Q: What is the most distinctive residue at this site?

A: Arguably a helix tyrosine, its ring set among proline, valine, phenylalanine and leucine side chains. The target is a DUF3846 domain-containing protein from Lachnospiraceae, and the binder is a nanobody. Every structure and outcome here is a prediction, with no measured affinity behind it.

Q: The target sequence is MVKTIKITTGNQISIVELLDWSLKEKAKAIGAEYLEVVRTKRMYDFFGDMVVMLIDDSGFAENKPVNPVASYFYGVDEHGGIIAGDILLGMERSPYNFPLKHPEAVKRLLMERFPSLWEV

The starting nanobody, numbered sequentially rather than by an antibody scheme, is QVQLQESGGGLEQPGGSLRLSCATSGVISSVFAMGWYRQAPGKQRELVATFILKIKITYADFVEGRFTISRDNAKNTVYLQMNGLRPEDTAVYYCHASGIDLERITEVNYWGQGTQVTVSS

Predicted structure:
């Protein structure tokens, strides 16, 4: 069992448990068939570490709802793109990714920095 | 904030054509989608056509190939070319934009004032 963070299109944040860190289990957690790993300068500046988003690479084509938190971290005002669908947070040490080391601390950081954002 | 202004509505005969225009102004860097909705009296507002990310176009089924959405990026203007007009196309047509509010990290929607399209029966 591994733990990480899921952020929904409805601005819900949760710590999720996956059976393992396989592609199958990560994709299942967000209802995706294939994943893309996204890291931006805004994410690095915010987290101070190699935190990445794992996204549905077909979410836009499949008309999934916009994910406002993911689109903010993507840099919608700088890159002109959005992220659609639910996402996971993970870590990257190129060329590999792995679950968050401290998902409780990362969730606390997000909730403290955006105290009015999250839906219960 | 984004401001939207429609023009080009009017009265037309069945089978006729109109071109609607929507000019945008304000802080447009966070806008990711623009399109057209319509609302007839006593009915719910419904999607007609939308651009997403300036590349993905979606039309409602009732359009049946009669309308075409387009844009002029230099003028920050989106158009709806309406051909083969029918009496059931009679409605107020609204320009719409979706964006991300970068301070609240939430999706926001902007609406124009609407332009009347009337197709005689």
């Amino acid at each position: 069992m591994v733990k990480t963070i899921k952020i929904t299109t409805g601005n819900q944040i949760s710590i999720v448990e996956l059976l393992d860190w396989s592609l199958k289990e990560k994709a299942k957690a967000i209802g995706a068939e294939y994943l893309e790993v996204v890291r931006t300068k805004r994410m690095y500046d915010f987290f101070g570490d190699m935190v990445v988003m794992l996204i549905d690479d077909s979410g836009f084509a499949e008309n999934k709802p916009v994910n406002p938190v993911a689109s903010y971290f993507y840099g919608v005002d700088e890159h002109g793109g959005i992220i659609a669908g639910d996402i996971l947070l993970g870590m990257e040490r190129s060329p590999y990714n792995f679950p968050l080391k401290h998902p409780e601390a990362v969730k606390r950081l997000l909730m403290e920095r955006f105290p009015s954002l999250w839906e219960v | 904030q984004v401001q939207l202004q429609e023009s080009g509505g009017g009265l037309e005969q069945p089978g006729g054509s109109l071109r609607l225009s929507c000019a945008t102004s304000g802080v447009i860097s966070s806008v990711f989608a623009m399109g057209w909705y319509r609302q007839a009296p006593g009915k719910q507002r419904e999607l007609v056509a939308t651009f997403i990310l300036k590349i993905k176009i979606t039309y409602a089924d009732f359009v049946e190939g009669r309308f075409t959405i387009s844009r002029d990026n230099a003028k920050n203007t989106v158009y709806l070319q309406m051909n083969g007009l029918r009496p059931e196309d009679t409605a107020v047509y609204y320009c719409h934009a979706s964006g991300i509010d970068l301070e609240r990290i939430t999706e926001v929607n902007y609406w124009g004032q609407g332009t009347q399209v009337t197709v005689s029966s």

The first variant combines F32Y in CDR1 with I105P in CDR3. What happens?

A: Binder F32 rests on target V66 and I82, and binder I105 on target P68, V69, Y72, F114 and L117. The variant outperforms the start in silico and becomes the reference, the design to beat. Y32 keeps the same partners. P105 loses L117 but forms backbone hydrogen bonds to target N11 and S116, while binder residues 102 to 104 gain contacts. Proline may stiffen the loop favorably, though neither mutation is isolated.

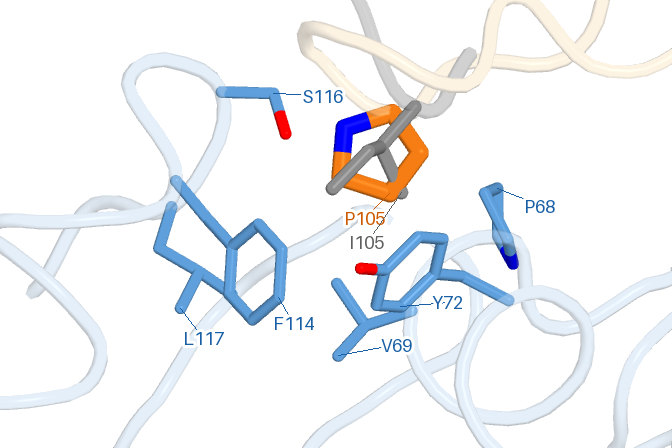
I105P near target P68, V69, Y72, F114, S116 and L117, with the old side chain gray, the new one orange and target residues blue. Here and below, any dashes link polar atoms that lie close in one sampled model; the description keeps to bonds found in a majority of the models.

Q: What about S30P with K56A?

A: Binder S30, in CDR1, grazes target V76 and D77. K56, in CDR2, lies against target F60 and hydrogen-bonds to its backbone and to N63. The pair underperforms badly in silico, with no reliable pose. Proline may distort CDR1, or the lysine's contacts may be missed.

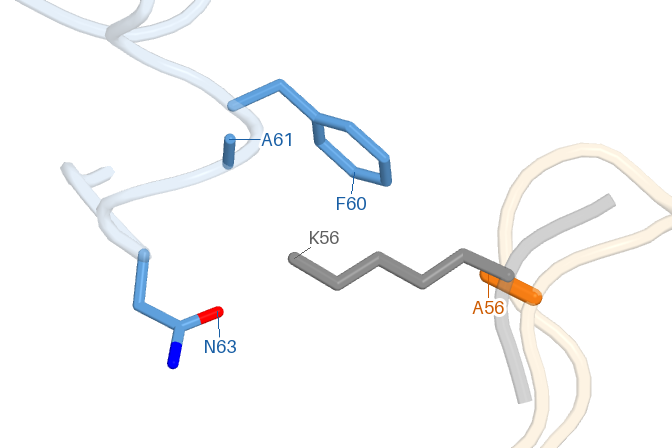
K56A beside target F60, A61 and N63.

Q: And L53F in CDR2?

A: Binder L53 sits against target F60, G81 and I82. In silico, this variant outperforms the reference and replaces it. F53 itself makes no lasting contact, and binder I52 and K56 stop packing against F60, but K54 gains a hydrogen bond to the target H79 backbone. The loop may settle differently, although the contacts hardly explain the gain.

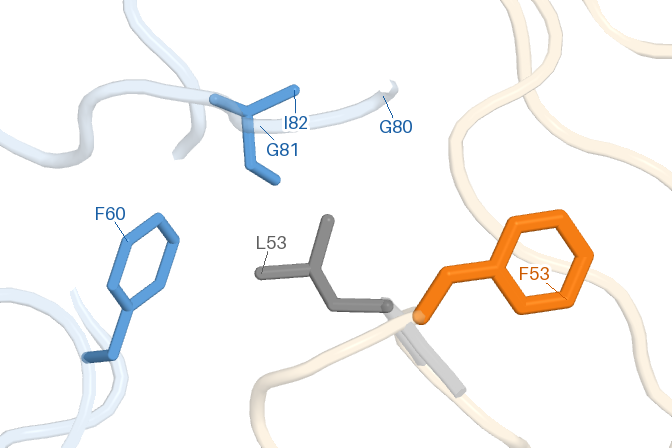
L53F near target F60, G80, G81 and I82.

Q: How does E107I in CDR3 fare?

A: Binder E107 only brushes target V66 and P68. The mutation outperforms the reference in silico and is carried forward with Y32, F53 and P105. Isoleucine packs against both residues, whose nonpolar surfaces probably suit it better than a charged carboxylate.

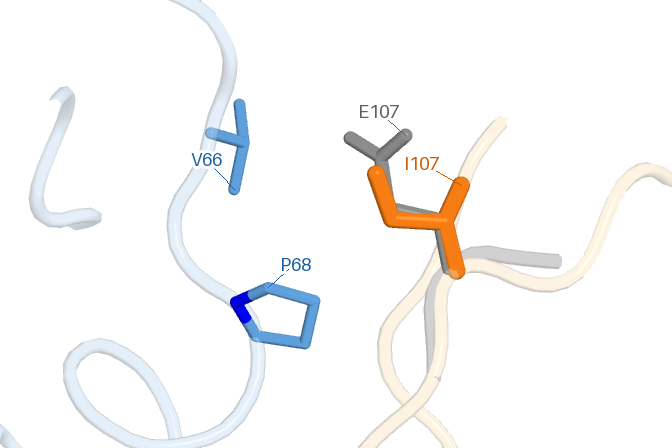
E107I beside target V66 and P68.

Q: What about S29R with I100R?

A: Binder S29, in CDR1, touches target D77, and I100, in CDR3, nestles against target P68, S71 and V76. The arginines underperform by a wide margin in silico, leaving no dependable pose. Burying a charge at 100 is a plausible cause, but R29 could contribute.

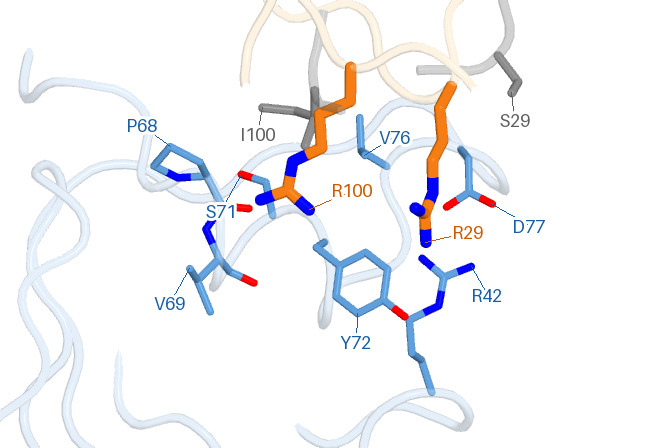
I100R and S29R laid onto the earlier design's pose, near target R42, P68, S71, Y72, V76 and D77.

Q: And K56N with L102M?

A: Binder K56 now hydrogen-bonds only to target N63, and L102, in CDR3, leans on target D77. The variant matches the reference in silico and is not adopted. N56 has no stable contact, while M102 reaches Y72, V76 and D77. Either both changes matter little, or a loss and a gain cancel.

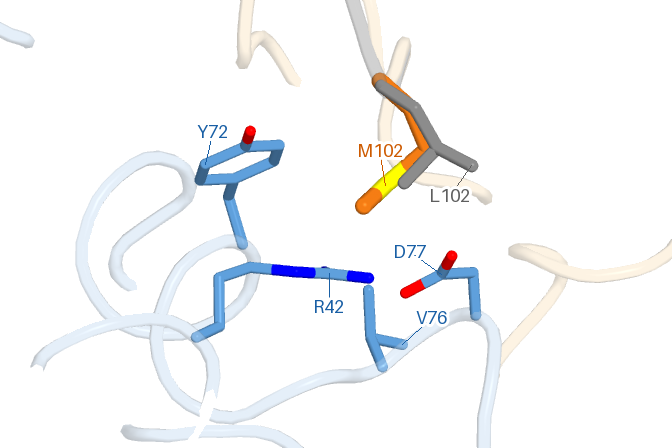
L102M near target R42, Y72, V76 and D77.

Q: What comes of I100M with P105I?

A: Binder I100 contacts target P68, S71 and V76. P105 now covers target P68, V69, Y72, F114 and L117, with a backbone hydrogen bond to N11. In silico, the variant underperforms heavily. M100 adds Y72, and I105 keeps the packing but loses the N11 bond. Binder S29 and I55 also lose their packing on target D77 and I82, respectively. Loop shape may matter more than extra contact, though either mutation could be responsible.

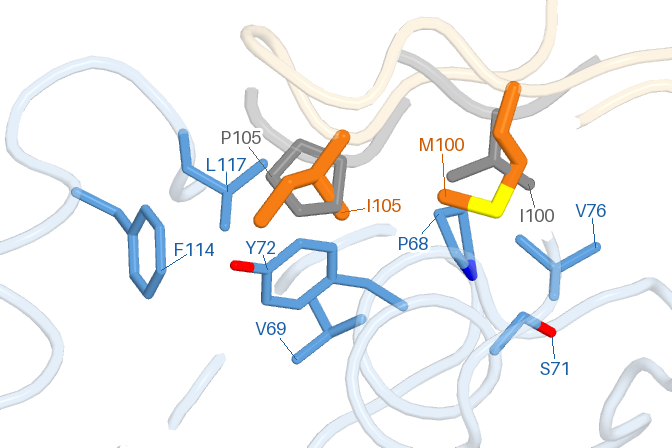
P105I and I100M among target P68, V69, S71, Y72, V76, F114 and L117.

Q: And P105R alone?

A: Binder P105 occupies that nonpolar patch around target Y72 and F114. Arginine underperforms severely in silico, and no convincing pose emerges. A long, charged side chain probably fits poorly there, and proline's backbone constraint is gone too.

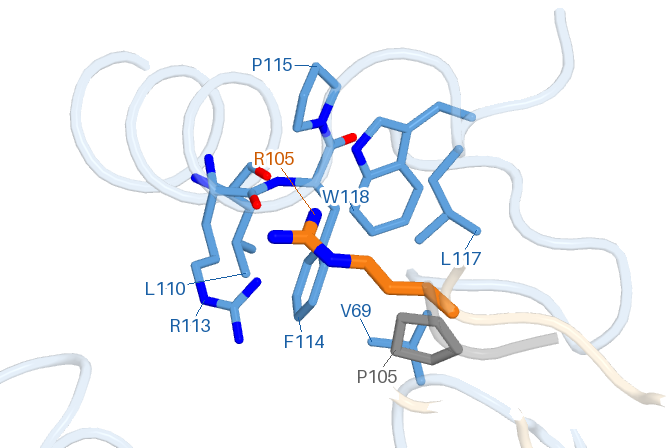
P105R laid onto the earlier design's pose, near target V69, L110, R113, F114, L117 and W118.

Q: What does Y32V do?

A: Binder Y32 spans target V66 and I82. The variant greatly underperforms the reference in silico. Valine retains I82 but loses V66, and binder I55 also comes away from I82. Valine is nonpolar but seems too short to replace the ring.

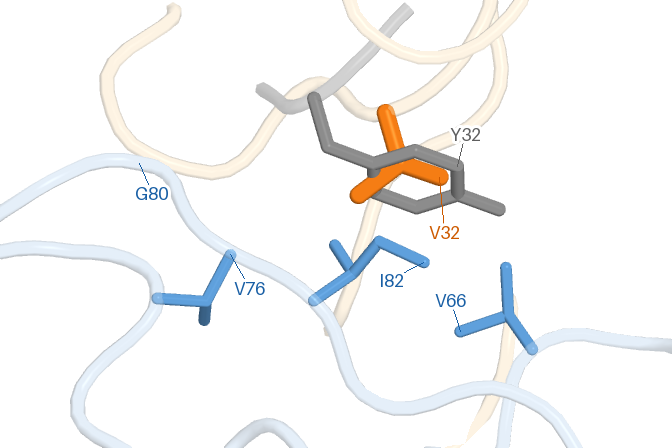
Y32V near target V66, V76, G80 and I82.

Q: How about L102Y?

A: Binder L102 rests on target D77. In silico, tyrosine underperforms by a long way. It packs against target R42 and D77 and hydrogen-bonds to D77, yet binder P105 loses target P68, and I52 replaces I55 against target I82. The rigid ring may shift the binder, costing more than the new bond returns.

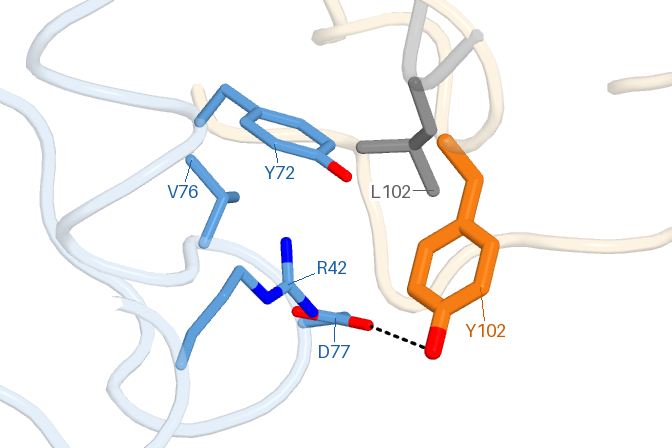
L102Y near target R42, Y72, V76 and D77.

Q: And Y32S?

A: The binder's tyrosine ring bridges target V66 and I82. Serine underperforms sharply in silico, with no trustworthy pose. It keeps a hydroxyl but lacks the ring, suggesting that the broad aromatic surface is what counts.

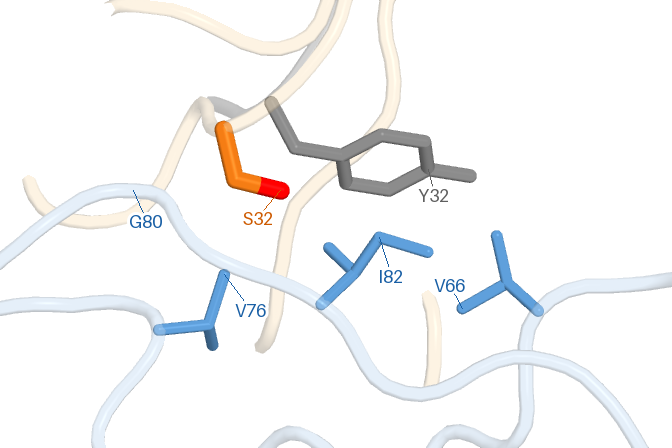
Y32S near target V66, V76, G80 and I82.

Q: What about S29A?

A: Binder S29 lies against target D77. The variant ties with the reference in silico, so serine stays. Alanine merely skims V76 and D77, which suggests the serine contact adds little.

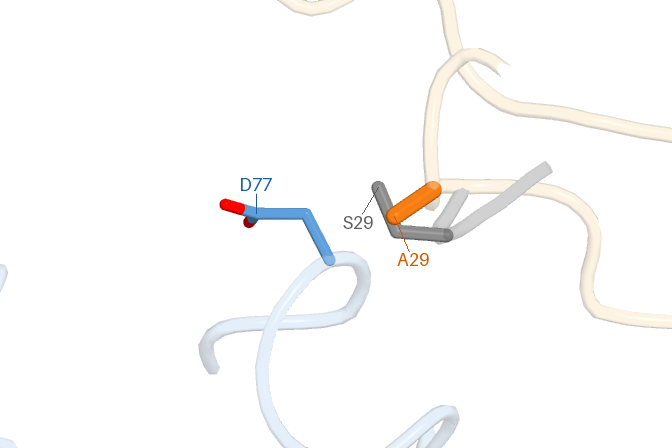
S29A beside target D77.

Q: And S29T with I55H?

A: Binder S29 touches target D77, while I55, in CDR2, contacts target F60 and I82. In silico, the pair runs level with the reference, which stays. T29 has no persistent contact, and H55 keeps only F60. Both positions appear fairly tolerant.

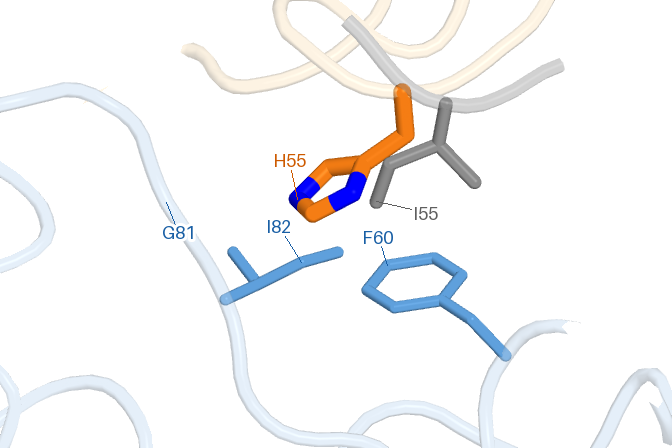
I55H near target F60, G81 and I82.

Q: How does Y32M with P105S fare?

A: Binder Y32 covers target V66 and I82, and P105 fills the patch around target Y72 while bonding to N11. The variant underperforms drastically in silico and has no reliable pose. Losing both rings probably weakens the packing at both places, but their shares cannot be separated.

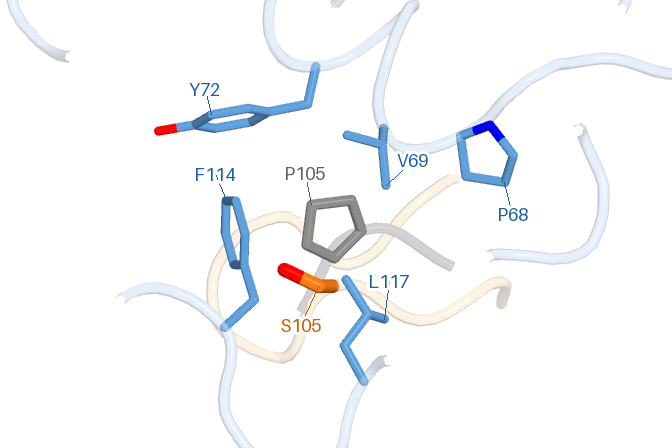
P105S laid onto the earlier design's pose, near target P68, V69, Y72, F114 and L117.

Q: What about S30I with I52Y?

A: Binder S30 grazes target V76 and D77, and I52, in CDR2, grazes target I82. Together the mutations underperform the reference in silico. I30 finds no lasting contact, Y52 still only brushes I82, and binder K54 loses its bond to the target H79 backbone. The added bulk may nudge CDR2 without supplying new packing.

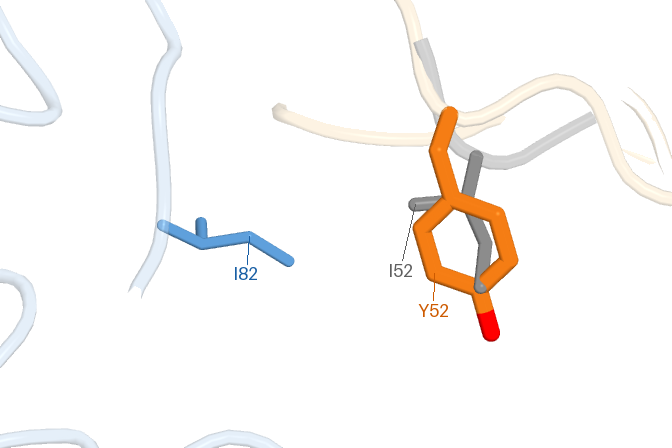
I52Y beside target I82.

Q: And E103Y with P105G, both in CDR3?

A: Binder E103 lightly touches target R113 and F114, while P105 packs around target Y72 and bonds to N11. This variant underperforms by far in silico. Y103 only skims S116 and L117. G105 keeps the N11 bond but loses all the packing, suggesting that bond alone is insufficient, though E103Y may share the blame.

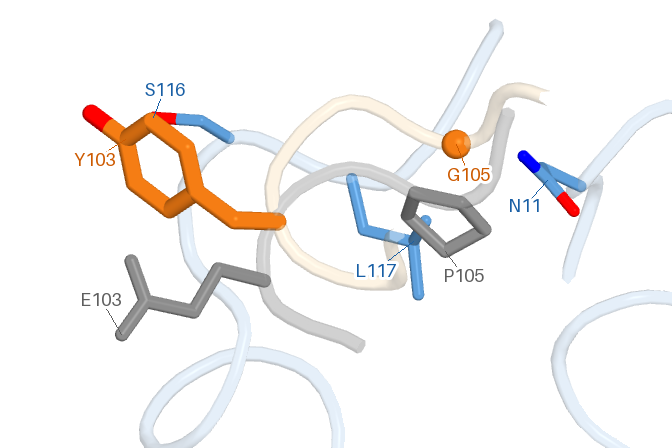
P105G and E103Y near target N11, S116 and L117, with the old binder laid onto the new pose.

Q: Which design is best overall?

A: The one carrying F32Y, L53F, I105P and E107I. It far outperforms the start in silico, and its interface is predicted with confidence. Its sequence is QVQLQESGGGLEQPGGSLRLSCATSGVISSVYAMGWYRQAPGKQRELVATFIFKIKITYADFVEGRFTISRDNAKNTVYLQMNGLRPEDTAVYYCHASGIDLERPTIVNYWGQGTQVTVSS

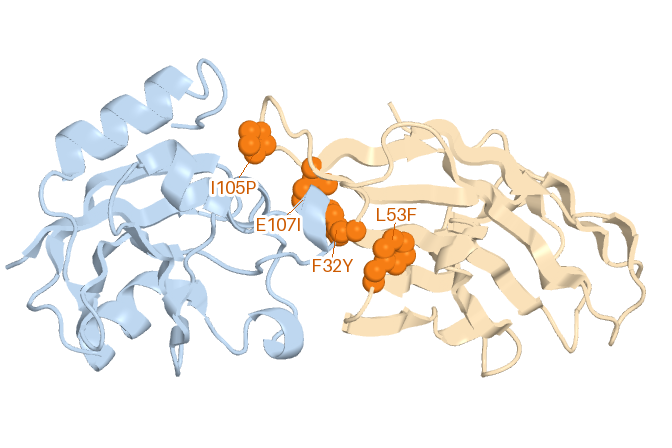
The whole final complex, with the target pale blue, the binder pale orange and side chains that differ from the start as orange spheres.

Q: What does this target want from a binder?

A: The predictions favor close nonpolar packing, led by CDR3. Proline at binder 105 covers target P68, V69, Y72, F114 and L117, with hydrogen bonds from its backbone to N11 and from binder R104 to the S116 backbone. Isoleucines suit binder 100, against target P68, S71 and V76, and binder 107, against target V66 and P68. An aromatic ring at binder 32 bridges target V66 and I82.

In CDR2, phenylalanine is favored at 53 despite lacking steady contact, and binder K54 bonds to the target H79 backbone. Binder 29, 55 and 56 seem more forgiving, and 102 appears to accept leucine or methionine.

The predictions argue against small side chains at 32, replacing P105, tyrosine at 102, and charge facing the nonpolar patches. Added bulk at 30 and 52 and changes at 100 also look unpromising, though that evidence comes only from paired mutations.